# Reading a Minibinder Interface: Substitutions Against a MIP18-Like Domain

The target is a MIP18 family-like domain-containing protein, and the sequence used here may represent just one domain. Its binding site combines loops with short helical stretches near the C-terminus, presenting both nonpolar and charged side chains.

Target sequence: MDIRELAIHQLKTVIDPELGINVVDLGLIYRLQIQDGQIDVLMTLTTPGCPLHDSIAGGVKRALEQIDGIHDVRVQVTWNPPWTPKRMSEEALRQLGYFA

The starting design is a helical minibinder of 90 residues: SRIERELMRIAREEIEAAPRYSYSLLIRVYMRFRRALARNGMLTRRRFEKLVEVLKSDKYLDEFKRIIESPRAREELLRFFREIARRLLQ

The two are predicted to dock like this:
Amino acid sequence: MDIRELAIHQLKTVIDPELGINVVDLGLIYRLQIQDGQIDVLMTLTTPGCPLHDSIAGGVKRALEQIDGIHDVRVQVTWNPPWTPKRMSEEALRQLGYFA
Amino acid sequence: SRIERELMRIAREEIEAAPRYSYSLLIRVYMRFRRALARNGMLTRRRFEKLVEVLKSDKYLDEFKRIIESPRAREELLRFFREIARRLLQ
């Protein structure tokens, strides 16, 4: 599994606690850049001003730091463009009725 | 109908519980509407597709966004979800 596939796998372990769906399937990851042992993540959240946003972003950072060969992870949260449900994967839509 | 009343009870509960209105409210109502229909043996493919449309179409998303920014958001949300509930049950 290459480094990008490992990163996506790790990101799928990070769950939005309000919706119970991982950040990848919710479409919260806007940009994922991996270079020279550093990962830069641009992401958003489903609710602007949510008090849990630092916790979720921290979870993203910690999950990616577990990857062998990664020594620095930088996570930026943005609200532009605003997130909408259109970014959700078909897998997320199928799962929603089981976890709510 | 009994199921329509249950769907509107769900919508009302989510509207009252939300600390602020965002697309998270729409997703939570979607989840609970889907579950209520499934528990009552009413989650057909057609109804599931109608539920997904609420989350994926510009029509519903743009209307929802306008409503939650309205000074009468609570009243408009109740009408919005009632219309969806009725269309699901057609």
């Amino acid at each position: 599994m290459d480094i990008r596939e490992l990163a996506i796998h790790q990101l799928k372990t990070v769950i939005d606690p309000e919706l119970g769906i991982n950040v990848v399937d919710l479409g919260l990851i806007y940009r994922l850049q991996i270079q020279d042992g550093q990962i830069d993540v641009l992401m958003t959240l489903t609710t602007p001003g949510c008090p849990l946003h630092d916790s979720i972003a921290g979870g993203v950072k910690r999950a990616l730091e577990q990857i062998d060969g990664i020594h620095d992870v930088r996570v930026q949260v943005t609200w532009n463009p605003p997130w909408t449900p259109k970014r959700m994967s078909e897998e997320a839509l199928r799962q929603l009725g089981y976890f709510a | 109908s009994r199921i329509e009343r249950e769907l509107m009870r769900i919508a009302r509960e989510e509207i009252e519980a939300a600390p602020r209105y965002s697309y998270s409210l729409l997703i939570r109502v979607y989840m609970r509407f889907r579950r209520a229909l499934a528990r009552n043996g009413m989650l057909t493919r057609r109804r599931f597709e109608k539920l997904v449309e609420v989350l994926k179409s510009d029509k519903y998303l743009d209307e929802f966004k306008r409503i939650i920014e309205s000074p009468r958001a609570r009243e408009e949300l109740l009408r919005f979800f009632r219309e969806i509930a009725r269309r699901l049950l057609q």

All structures here are computer-generated, and every effect on binding is predicted from them rather than measured.

At the start, the binder's second helix lies across the site, from target Glu18 and Trp83 to target Leu93 and Leu96. Its third and fourth helices meet target Pro85 and Lys86. Each mutant is built on, and compared with, the best design so far, called the reference.

## L61F

In silico, the L61F mutant's affinity falls far below the reference's. Binder Leu61, in helix 4, rests against target Pro85 and Lys86, whereas phenylalanine meets target Trp83, Thr84 and Pro85. The binder shifts, gaining contacts near the target's C-terminus while its Tyr23 loses target Thr84 and its Ile27 loses target Pro85. The ring probably cannot fit without displacing its neighbours, and leucine stays.

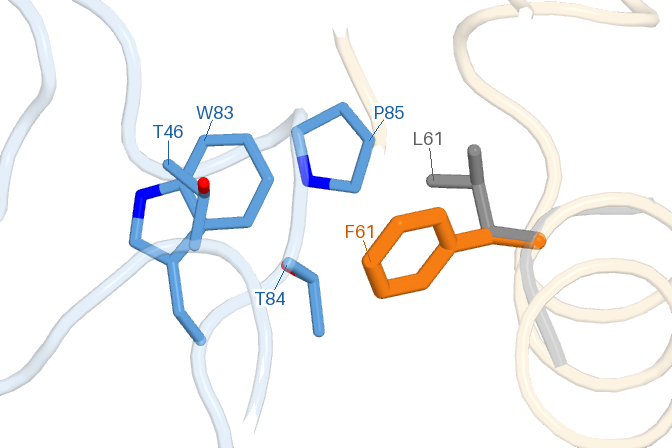
L61F beside target Trp83, Thr84 and Pro85 (blue), with the old side chain gray, the new one orange and the old binder overlaid on the new pose. Each close-up shows one of several predicted models, with close polar atoms joined by dashes; the text counts only contacts that most of the models share.

## Y23V

The predicted verdict on Y23V is a severely impaired binder. In helix 2, binder Tyr23 lies against target Trp83, Thr84 and Pro85. With valine, the binder cannot be placed reliably on the target. This suggests that the broad aromatic ring is an anchor that a short, branched side chain cannot replace, and tyrosine is retained.

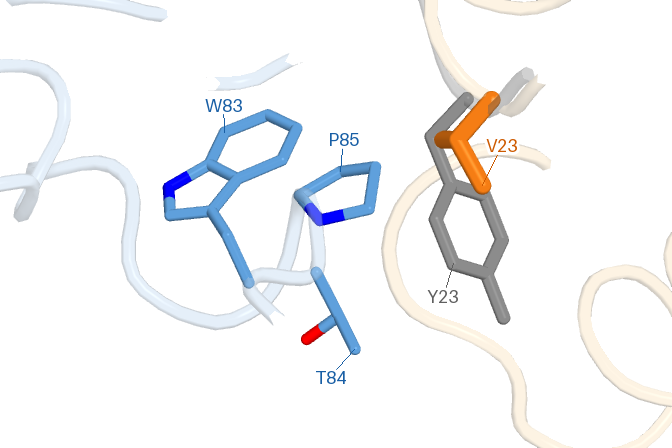
Y23V with target Trp83, Thr84 and Pro85.

## S24A

With S24A in place, the target is predicted to be engaged better than by the reference. Binder Ser24, in helix 2, hydrogen-bonds to target Glu18, while alanine only grazes target Glu18, Leu19, Thr46 and Thr47. The contacts alone do not explain the gain, though alanine's preference for helices may outweigh the lost bond. S24A is carried forward.

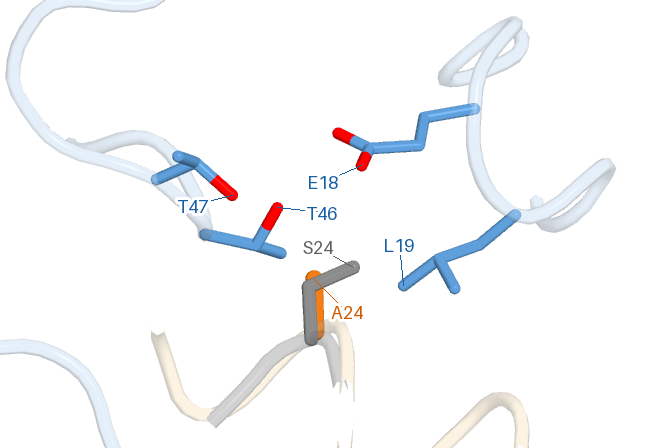
S24A among target Glu18, Leu19, Thr46 and Thr47.

## L61F on the S24A background

Added to the new reference, L61F is expected to bind the target far more weakly. The ring again trades target Lys86 for Trp83 and Thr84, and the binder moves. Its Tyr23 and Ile27 lose the same contacts as before, and its Tyr30 loses a hydrogen bond to the backbone of target Leu93. Alanine at position 24 apparently does not relieve the crowding, so L61F is dropped.

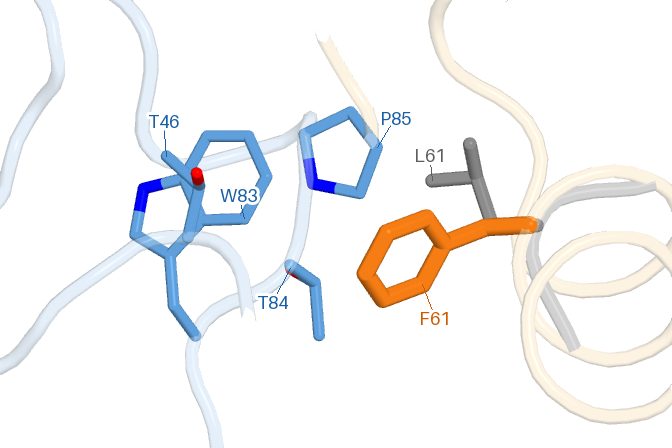
L61F near target Trp83, Thr84 and Pro85, with the old binder overlaid on the new pose.

## I27V

With I27V, the modelled association seems to improve. Binder Ile27, in helix 2, sits in a hydrophobic patch formed by target Leu19, Trp83, Pro85 and Met88. Valine, one carbon smaller, keeps all of these except Trp83, and binder Arg35 also loses touch with target Ala100. The smaller side chain may let the helix settle more comfortably. I27V joins the reference.

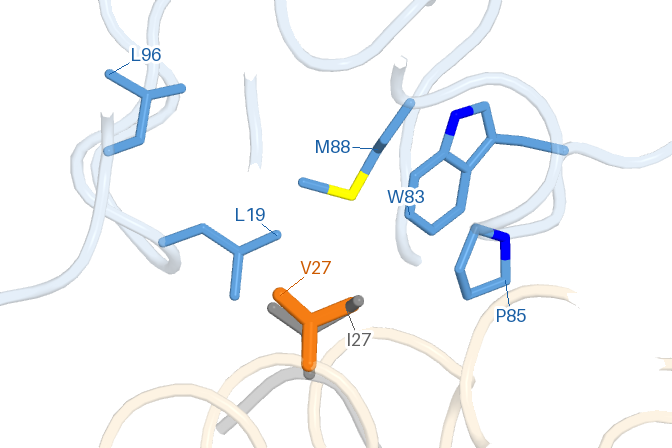
I27V with target Leu19, Trp83, Pro85 and Met88.

## L61K

The L61K mutant's computed affinity declines relative to the reference. Lysine touches target Thr84 and Lys86 but gives up leucine's contact with target Pro85, and binder Ala24 loses target Glu18. Sacrificing a nonpolar contact while bringing two positive charges together is a plausible cause. Leucine remains.

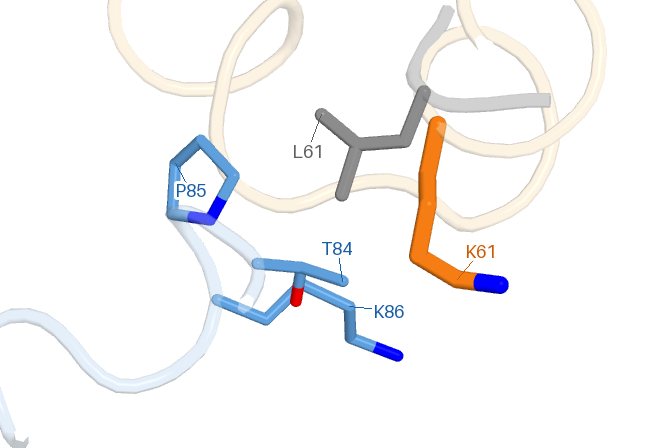
L61K beside target Thr84, Pro85 and Lys86.

## R34G

For R34G, the prediction is an improved binder. Binder Arg34, in helix 2, hydrogen-bonds to the backbone of target Leu93 and Arg94. Glycine makes no lasting contact, but binder Phe48 now reaches target Leu93. Although glycine usually destabilizes a helix, removing the long arginine may let nonpolar surfaces close together. R34G is kept.

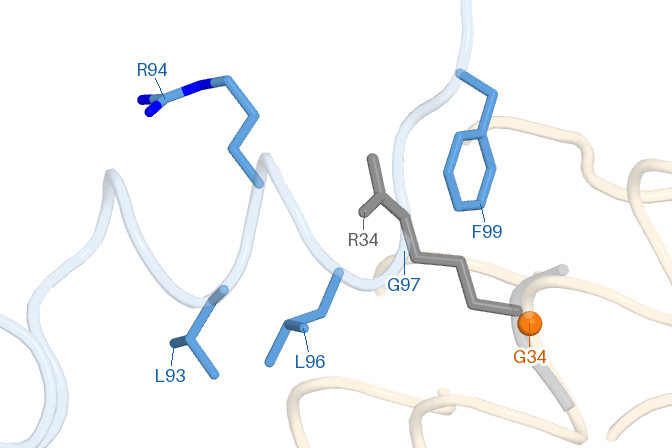
R34G near target Leu93, Arg94, Leu96 and Gly97.

## Y23L

With Y23L in place, modelled engagement of the target is poorer than the reference's. Leucine holds on to target Pro85 but misses Trp83 and Thr84, both of which tyrosine covers. Taken with the valine result, this suggests that the position needs the ring's breadth as well as nonpolar character. Tyrosine stays.

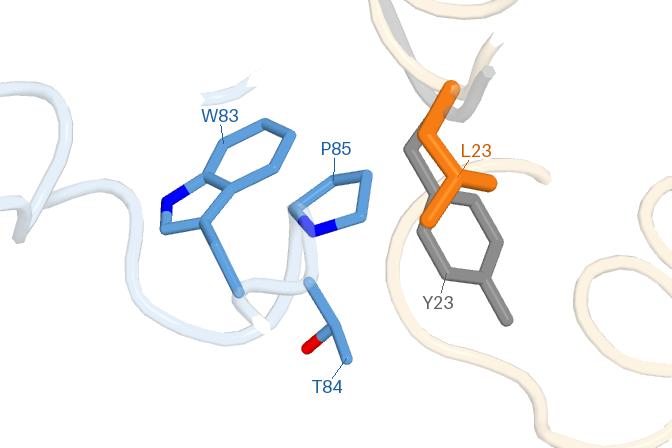
Y23L with target Trp83, Thr84 and Pro85.

## L61D

Carrying L61D, the binder is expected to hold the target less well. Aspartate forms a salt bridge with target Lys86, yet leucine's contact with target Pro85 disappears. The charge pair apparently does not repay the loss of nonpolar packing, and the substitution is set aside.

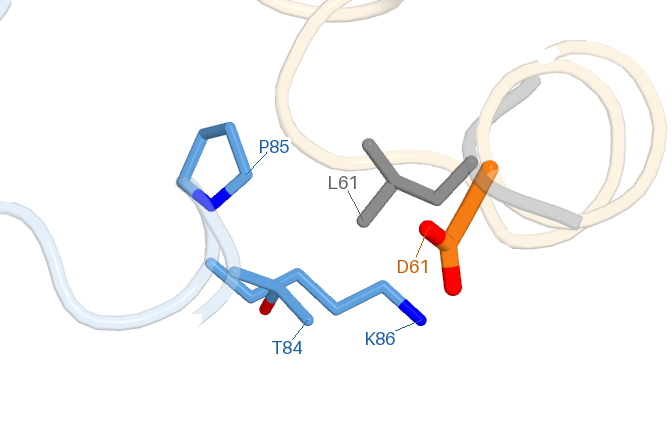
L61D beside target Thr84, Pro85 and Lys86.

## R28F and V52F

With R28F and V52F together, the predicted association deteriorates sharply. In helix 2, binder Arg28 touches target Leu19 and hydrogen-bonds to the backbone of target Glu18; phenylalanine touches both but cannot make that bond. In helix 3, binder Phe52 presses on target Leu93, which valine only brushes.

Elsewhere, binder Val27 loses target Met88, and binder Tyr30 loses both its bond to target Leu93 and its contact with target Leu96. The missing arginine bond, the added bulk or both could be responsible, since neither substitution is tested alone. Neither is kept.

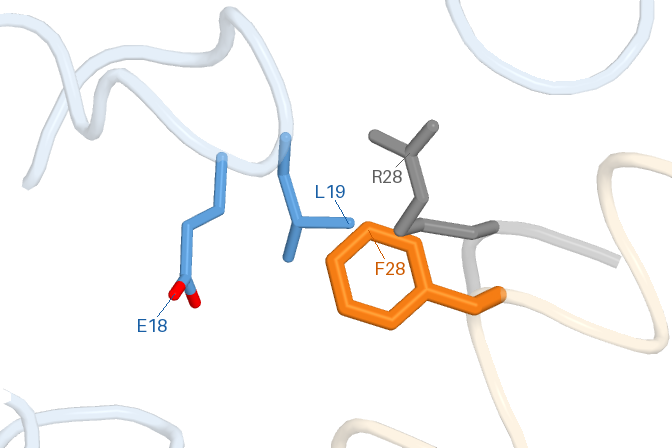
R28F with target Glu18 and Leu19.

## K56D

In silico, K56D lowers affinity greatly relative to the reference. Binder Lys56, in helix 3, hydrogen-bonds to the backbone of target Lys86 and Met88 and lies against target Lys86 and Leu93. The aspartate mutant has no dependable bound arrangement. Short and negatively charged, aspartate cannot donate bonds to backbone carbonyls, which probably removes an anchor. Lysine is retained.

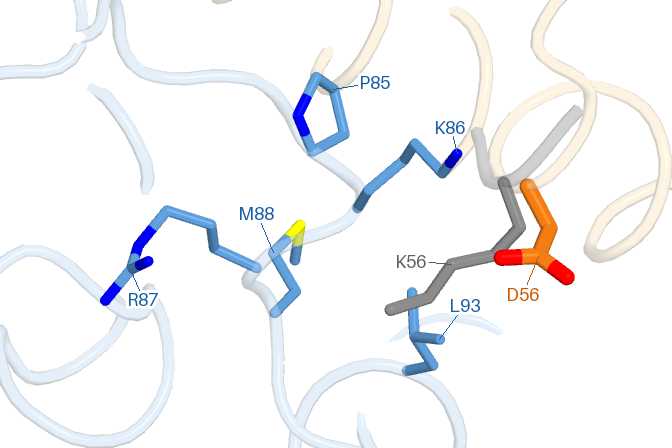
K56D overlaid on the earlier design's pose, near target Lys86, Met88 and Leu93.

## F48I

The computed verdict on F48I is a weaker binder. Binder Phe48, in helix 3, covers target Leu93, Gly97 and Tyr98, while isoleucine meets target Arg94 and Tyr98. Binder Leu43 and Leu55 pick up target Gly97 and Leu93 respectively, but seemingly cannot make up for the flat ring. Phenylalanine stays.

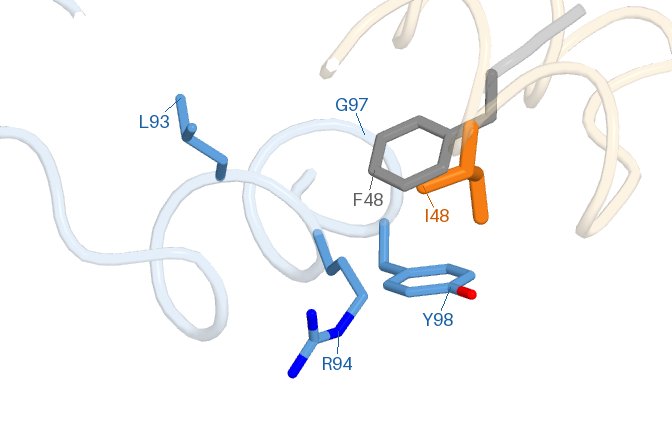
F48I among target Leu93, Arg94, Gly97 and Tyr98.

## A38T

With A38T in place, the target is predicted to be engaged about as well as by the reference. Binder Ala38, in helix 2, has no consistent partner on the target, and threonine only skims target Leu96. The position probably lies too near the edge for this change to matter, and the reference stands.

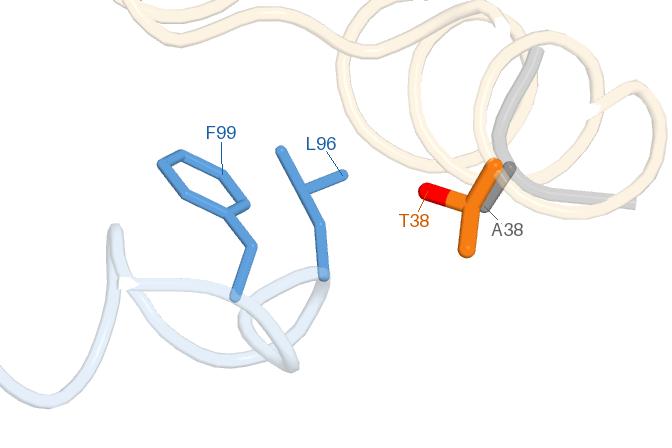
A38T near target Leu96 and Phe99.

## Y30V and D58S

With Y30V and D58S, the binder is expected to bind the target better. At binder position 30, valine keeps tyrosine's contact with target Leu96 but gives up both the packing and the backbone hydrogen bond at target Leu93. In helix 4, binder Ser58 replaces aspartate's salt bridge to target Lys86 with a hydrogen bond.

Meanwhile, binder Met31 gains target Ile21, and binder Arg35 forms hydrogen bonds to the backbone of target Gln95 and Leu96. Helix 2 may be seated better, though neither substitution can be credited alone. Both are carried forward.

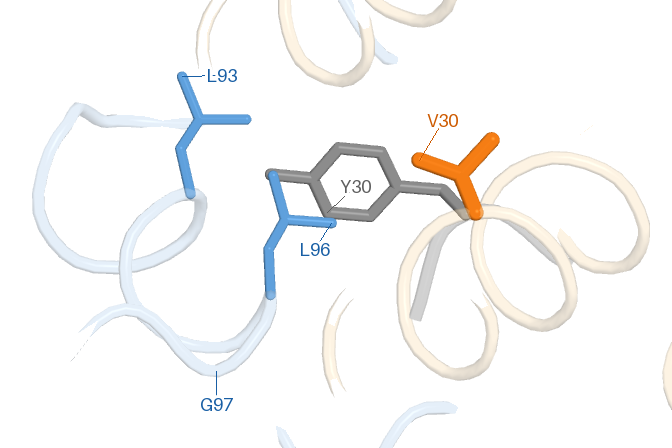
Y30V with target Leu93, Leu96 and Gly97.

## A24V

With A24V, the modelled association seems to hold steady. Binder Ala24 now rests against target Glu18, and valine adds a contact with target Thr46. That extra packing may be offset by valine's weaker preference for helices. Alanine remains.

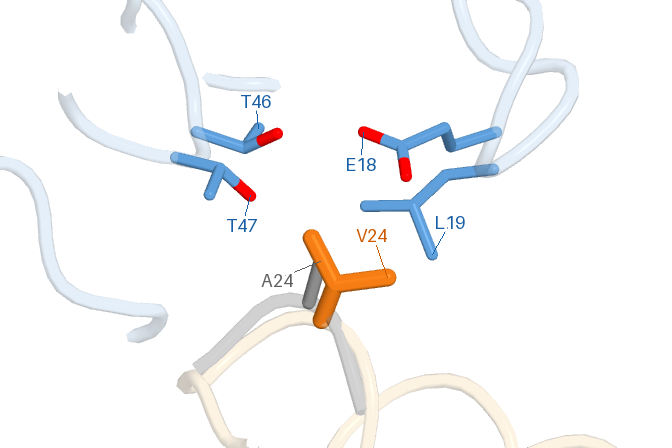
A24V among target Glu18, Leu19, Thr46 and Thr47.

## L61M

The L61M mutant's computed affinity drops below the reference's. Methionine keeps leucine's contact with target Pro85 but not with target Lys86, and binder Val52 loses target Leu93. Like every other replacement tried here, it fails to touch both Pro85 and Lys86, suggesting that leucine's shape matters. Leucine is kept.

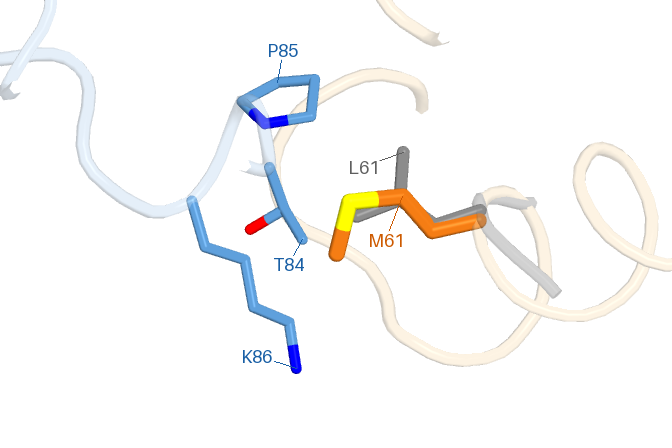
L61M beside target Thr84, Pro85 and Lys86.

## The final design: S24A, I27V, Y30V, R34G and D58S

The best design of the series has a confidently modelled interface and is predicted to bind far better than the start.

Final sequence: SRIERELMRIAREEIEAAPRYSYALLVRVVMRFGRALARNGMLTRRRFEKLVEVLKSSKYLDEFKRIIESPRAREELLRFFREIARRLLQ

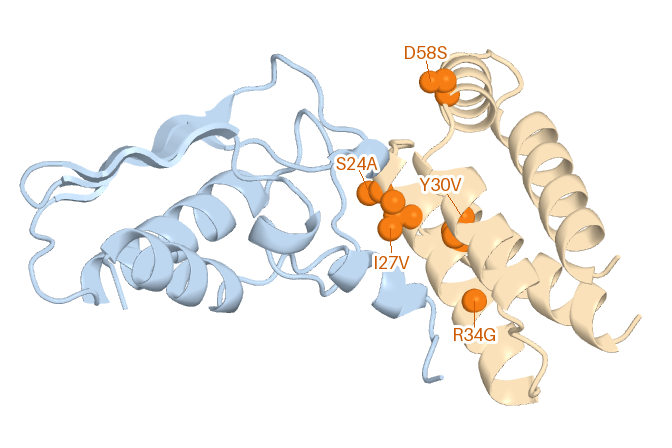
The final complex, with the target pale blue, the binder pale orange and side chains that differ from the start as orange spheres.

## What this target wants from a binder

The predictions favor an interface centred on target Trp83 through Met88. On the binder, that means a broad ring at Tyr23, a compact nonpolar side chain at Val27, a long hydrogen-bond donor at Lys56, and Leu61 spanning target Pro85 and Lys86. Binder Phe48 supplies a second aromatic surface, against target Leu93, Leu96 and Tyr98.

They also favor modest side chains along binder helix 2: alanine or valine at 24, glycine over arginine at 34, and valine at 30 when paired with serine at 58. They disfavor replacing the rings at 23 or 48 with aliphatic side chains, putting aspartate at 56, placing a ring, a charge or methionine at 61, and introducing phenylalanine at 28 and 52 together.